Student: Which surface does this 72-residue minibinder cover on its target, an OmpH family outer membrane protein from Candidatus Pelagibacteraceae?

Target: MKLKYIVKIFVITYFIFGITNSFAESKVVYIDMNEILNKSKVGAFVEKELTKLHETKLEDFKKTEEDLKKKEIDLVSKRNILARNEFDAKVKLLNEDAQKYQAERRKWFDEIAIKRNKARAEVLKSLDPIIANYFEKNQILLILYKRNIAIGSSELDITDAIIDQLNIKLPSIKLN

Starting binder: MSGQYSKEEIIEEFNRIVEEAEDKDALLVRLGTLLNMVDATDEVMDLFEEMAENPEKAEEYLAKILKVLEES

In silico complex, binder last:
Amino acid sequence: MKLKYIVKIFVITYFIFGITNSFAESKVVYIDMNEILNKSKVGAFVEKELTKLHETKLEDFKKTEEDLKKKEIDLVSKRNILARNEFDAKVKLLNEDAQKYQAERRKWFDEIAIKRNKARAEVLKSLDPIIANYFEKNQILLILYKRNIAIGSSELDITDAIIDQLNIKLPSIKLN
Amino acid sequence: MSGQYSKEEIIEEFNRIVEEAEDKDALLVRLGTLLNMVDATDEVMDLFEEMAENPEKAEEYLAKILKVLEES
């Protein structure tokens, strides 16, 4: 059977190709640090905790906005009753209160950004021993950041493996 | 609610205040509160303060303020 030999040749060729791929040593790999931060349990925990803090502060901001609106309505209703100097003084105070609110709001958004950056820096620092252990155990020669690579095979991407280790060793952190 | 005043909401409220204000004092109080609460730019706030000091030119300053709000 000549077809029998052709099939055996295909099977042997396929087996050799499969064996070669299975024994191919990955000595250079890459890691996506942004994906680790965005897809890890600790990354999700950080964003969830920041959202909680922000939602609580938004309730405080809403109350302050309501107070400012009540002061505005009251002052407008009295514009023809108050002495001019008293009206002008109250307008100045209302504008100052609105400016203080705006400054508090801006400060809060800055504080949230700082908290996020600090938390992300702690996660990156905790990754150092995880990456080093993976490097040694898998006989890796070099790890590259994905941002520094134009193109790379997905088989060289160890990001998910590092995420899995991070999820075991550091599922959450304390926000400071 | 972070930076949640949309440009469209600010312009809509600005135009409502301008249209509905009974007099200069009501206009200045209501517009001053709006512009401070929405974190209006220094350019907008400077125009508003100039308008308060030059009430006879109010229409000119209101048009300038609206233009800057629309371009933001």

Tutor: A helical surface mixing hydrophobic and charged side chains. On the binder's second helix, Val29 meets target Leu75, Val76 and Phe87, while Met37 meets target Glu65, Leu68 and Ala98. Binder Asp23, Asp25 and Asp39 form salt bridges with target Arg79, Arg84 and Arg106, respectively. All structures and outcomes here are computed, not measured.

Student: Each round changes the parent, the best design so far. Does Y5F/A26L/R30Y/D39N raise binding?

Tutor: It doesn't; predicted binding falls sharply. Binder Tyr5 loses the hydroxyl that could bond to target Glu65, Asp39 loses its charge, and the side chains facing target Glu72, Val76 and Arg79 change shape. No reliable pose emerges to separate these effects.

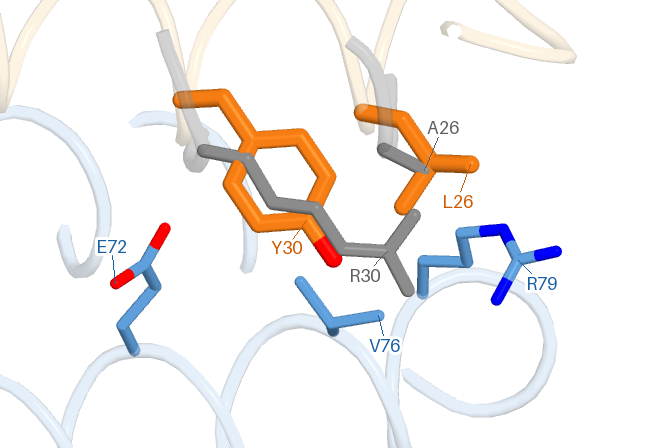
R30Y and A26L beside target Glu72, Val76 and Arg79, with old side chains gray, new ones orange and target residues blue. These views use one predicted model apiece and draw its polar contacts as dashes; the text counts only contacts that most of the models share.

Student: Does E22N/V29E/R30K/D39N make the association less stable?

Tutor: Yes, far less stable in the prediction, with no dependable placement. Replacing binder Val29 with glutamate would put charge against a hydrophobic target patch, one plausible cause among these changes.

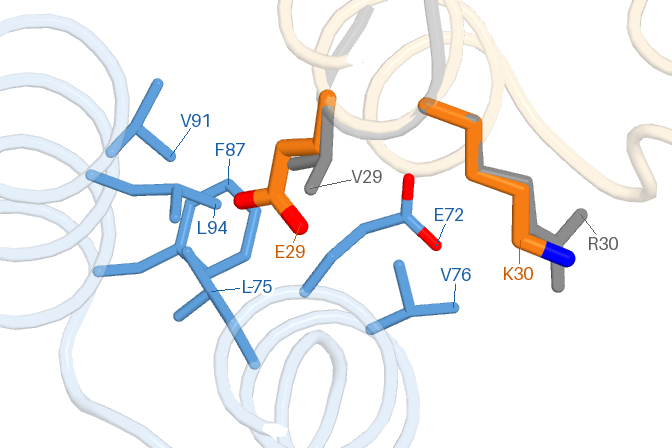
V29E and R30K overlaid on the parent's pose, near target Glu72, Leu75, Val76 and Phe87.

Student: Does S2A/N36E make a better or a worse binder?

Tutor: A worse one, as modelled. Binder Asn36 hydrogen-bonds to target Gln99, whereas Glu36 rests against target Asn95. Binder Arg30 also leaves target Val76 and nears the like-charged Lys69. Binder position 2 loses only a glancing contact.

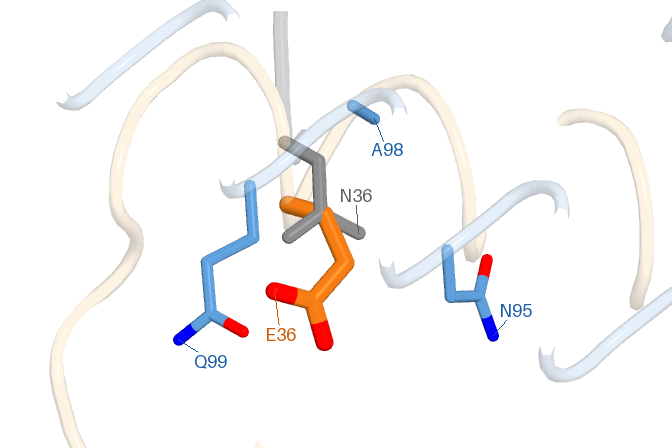
N36E with target Asn95, Ala98 and Gln99.

Student: What does Q4I/V29Y do to affinity?

Tutor: It greatly reduces predicted affinity and leaves the pose uncertain. Binder Gln4 only grazes target Arg105, while Val29 nestles against the hydrophobic patch. Tyrosine may be too bulky there, though that change isn't isolated.

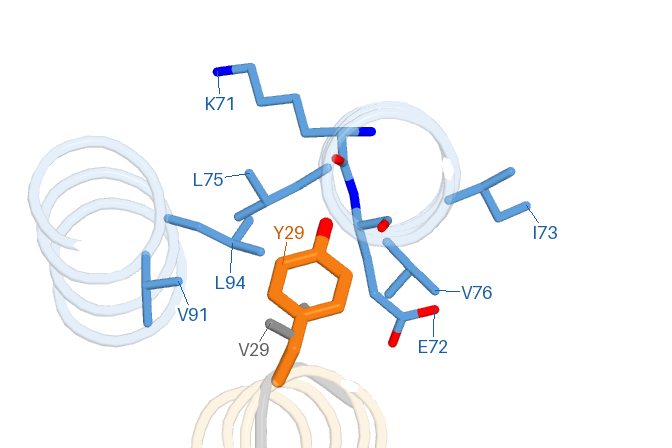
V29Y overlaid on the parent's pose, near target Glu72, Leu75, Val76 and Leu94.

Student: Does Q4E/D23E/A26Q/N36D raise binding?

Tutor: No, predicted binding is much lower. Binder Asp23 and Ala26 both lie against target Arg79, where longer replacements might fit poorly, and aspartate removes the amide facing target Gln99. Without a trustworthy pose, these remain guesses.

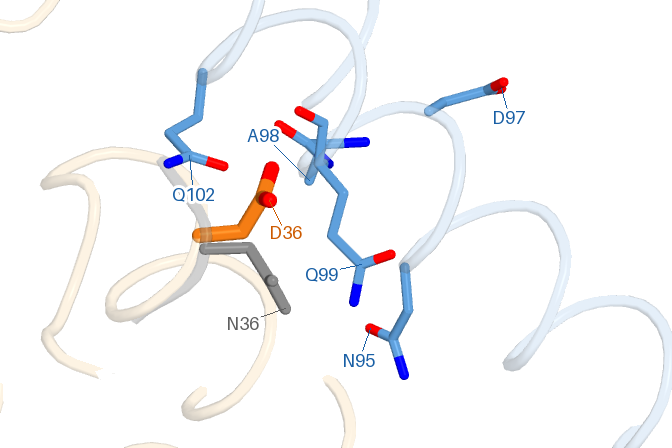
N36D overlaid on the parent's pose, near target Asn95, Asp97 and Gln99.

Student: Does Q4E/N36A destabilize the association?

Tutor: Yes, it is predicted to be less stable. Binder Ala36 touches target Ala98 but cannot keep the hydrogen bond to Gln99, and binder Glu4 still only skims target Arg105. The pose shifts, and binder Tyr5 loses its hold on target Glu65 and Arg105.

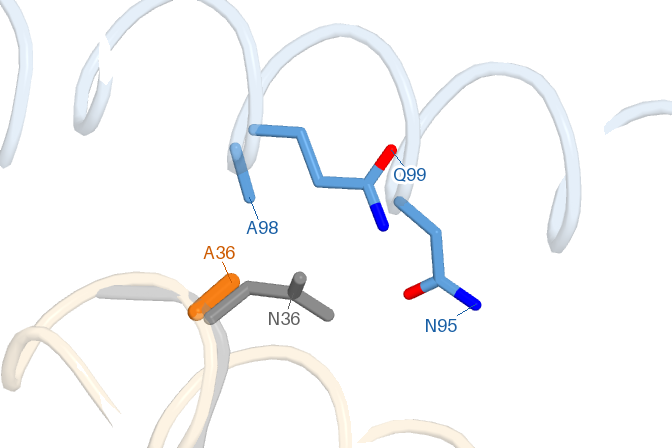
N36A with target Asn95, Ala98 and Gln99.

Student: Is the binder better or worse with Q4R/D23E/R30I/M37V?

Tutor: Far worse by prediction, with no convincing docked arrangement. Valine is shorter than binder Met37 and less suited to a helix, so it may miss target Leu68 and Ala98. The other changes could also contribute.

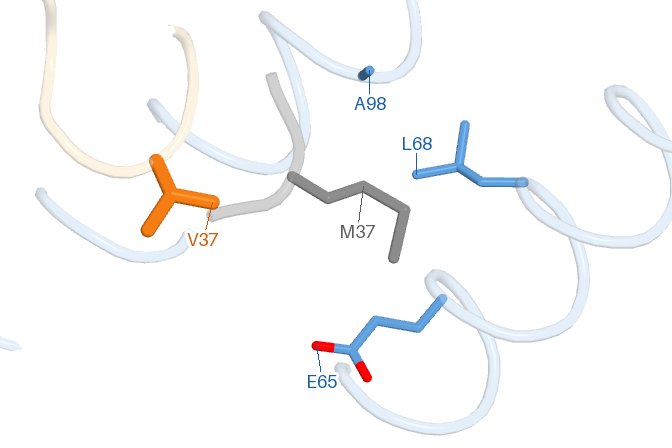
M37V overlaid on the parent's pose, near target Glu65, Leu68 and Ala98.

Student: How does E22D/A26R/G32A/D39E affect affinity?

Tutor: Expected affinity drops steeply. Arginine replacing binder Ala26 would bring positive charge beside target Arg79, and glutamate lengthens the side chain paired with target Arg106. The pose is too uncertain to confirm either explanation.

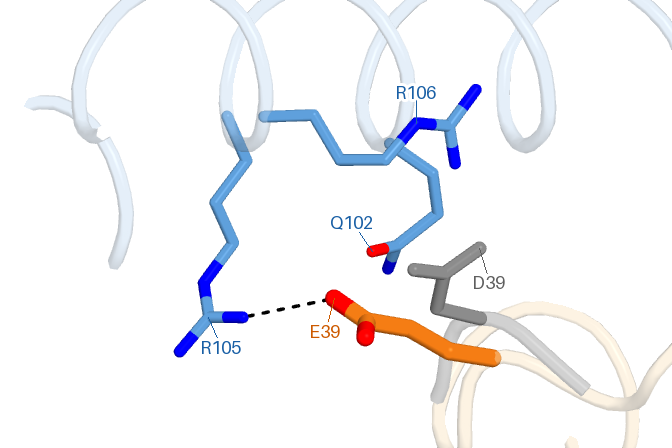
D39E with target Gln102, Arg105 and Arg106.

Student: Does Q4P/D39G raise binding?

Tutor: It does in the prediction, and this becomes the parent. In the binder's opening loop, Pro4 settles against target Phe109, plausibly a useful hydrophobic contact. Binder Gly39 gives up the salt bridge to target Arg106, so that pairing appears dispensable here.

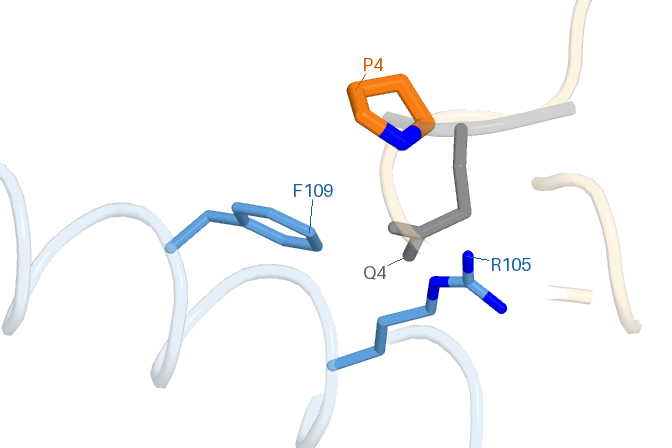
Q4P near target Arg105 and Phe109, with the old binder overlaid on the new pose.

Student: Does S2D/T33M make the association less stable?

Tutor: No, computed stability is about the same, so the parent stays. Binder Thr33 only brushes the target, while Met33 packs against target Leu68, Glu72 and Leu94. Binder Asp2 makes little contact, and Tyr5 loses its packing with target Arg105, perhaps offsetting any gain.

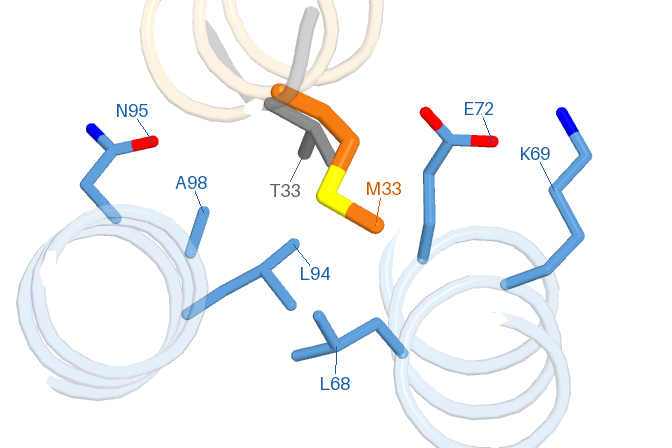
T33M with target Leu68, Lys69, Glu72 and Leu94.

Student: Does S2D/P4F/E19K/T33M give a better or a worse binder?

Tutor: A better one, as predicted, and all these changes carry forward. Binder Phe4 spreads across target Leu58, Phe61, Arg105 and Phe109, and binder Asp2 forms a salt bridge with that arginine. Binder Met33 meets target Leu68, Lys69, Glu72 and Leu94, binder Met37 gains a backbone hydrogen bond to target Arg105, and binder Lys19 makes no lasting contact. Since S2D/T33M alone is neutral, the aromatic ring probably matters, possibly together with those changes.

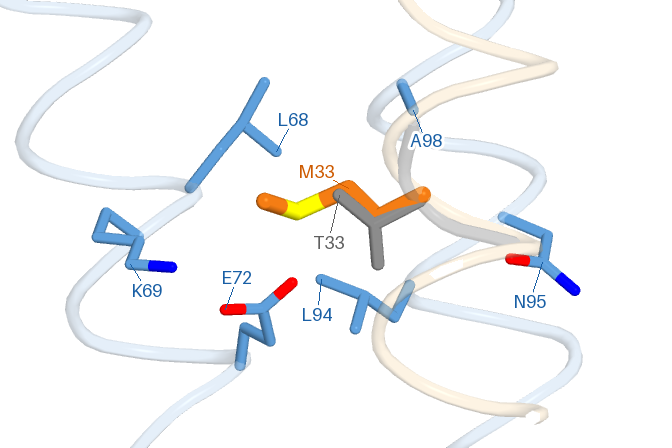
T33M among target Leu68, Lys69, Glu72 and Leu94.

Student: What does E22S/N36F do to affinity?

Tutor: It leaves predicted affinity about level, and the parent stays. Binder Ser22 gains a hydrogen bond to target Arg79. Binder Phe36 loses the one to target Gln99 but lies along Asn95, Ala98 and Gln99, so gains and losses may cancel.

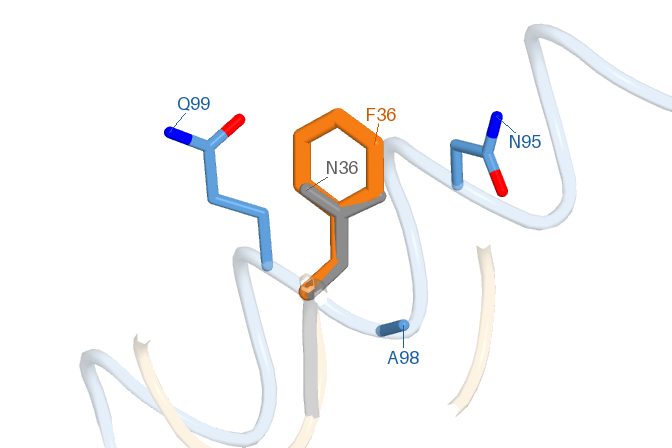
N36F with target Asn95, Ala98 and Gln99.

Student: Does D2N/K24F/M33L/E59D raise binding?

Tutor: It doesn't; modelled binding is flat, and nothing is kept. Binder Leu33 retains target Leu68, Glu72 and Leu94, suggesting that another hydrophobic side chain can serve. Binder Asn2 loses the salt bridge without evident net cost, and positions 24 and 59 have no steady target contact.

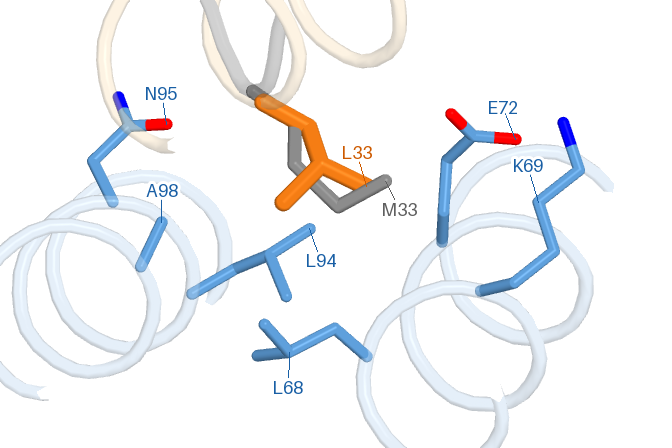
M33L with target Leu68, Lys69, Glu72 and Leu94.

Student: Is the association less stable with M33Q/M37Y?

Tutor: Yes, predicted stability falls. Binder Gln33 loses target Leu68 and Lys69, while binder Tyr37 gains a hydrogen bond to target Glu65 but loses Ala98. Flexible, nonpolar methionines probably fit this central stretch better, though either change could be responsible.

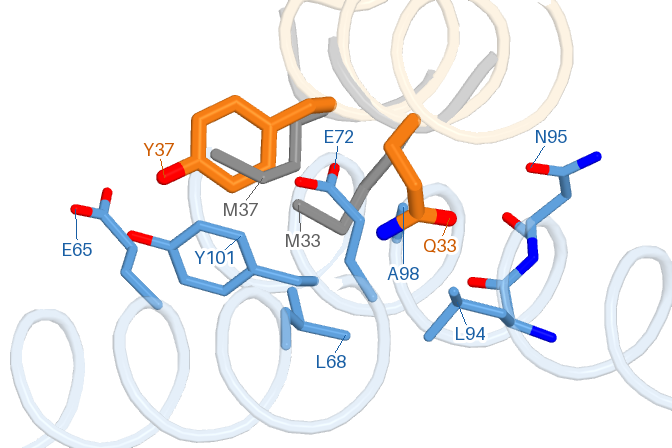
M37Y and M33Q with target Glu65, Leu68, Leu94 and Tyr101.

Student: Does F4G/D25I make the binder better or worse?

Tutor: Worse, according to the prediction. Glycine removes the binder's ring from target Leu58, Phe61 and Phe109, and binder Asp2 loses its salt bridge. Binder Ile25 still touches target Arg79 and Phe87 but cannot pair with Arg84. Losses at both ends may contribute.

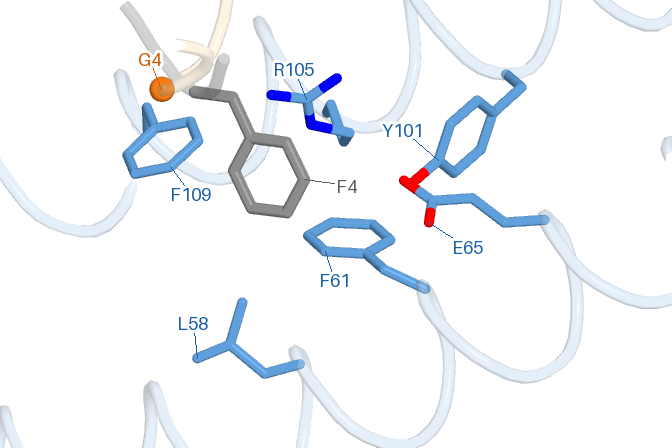
F4G with target Leu58, Phe61, Arg105 and Phe109.

Student: Which design is best overall?

Tutor: The one carrying S2D/Q4F/E19K/T33M/D39G relative to the start. It is predicted to bind far better, with a confidently modelled interface.

Final binder: MDGFYSKEEIIEEFNRIVKEAEDKDALLVRLGMLLNMVGATDEVMDLFEEMAENPEKAEEYLAKILKVLEES

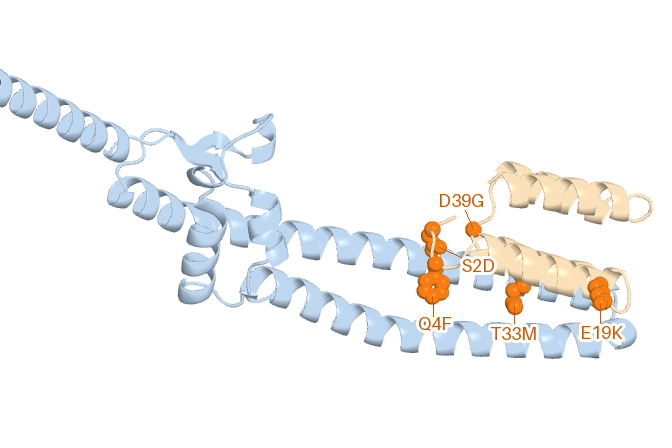
The final complex, target pale blue and binder pale orange, with side chains that differ from the start as orange spheres.

Student: What does this target want from a binder?

Tutor: The predictions favor hydrophobic contacts along the whole site: an aromatic ring at binder position 4 for target Leu58, Phe61 and Phe109, a compact valine at 29, methionine or leucine at 33, and methionine at 37. Around these, the favored binder keeps Tyr5 and Asn36 for hydrogen bonds and Asp23 and Asp25 for target arginines, while its salt bridges from positions 2 and 39 seem optional.

The predictions disfavor binders with glycine at 4, larger residues at 26, charge or bulk at 29, glutamine at 33 with tyrosine at 37, or an acid or alanine at 36. Those changes all come in combinations, so each warning is an inference.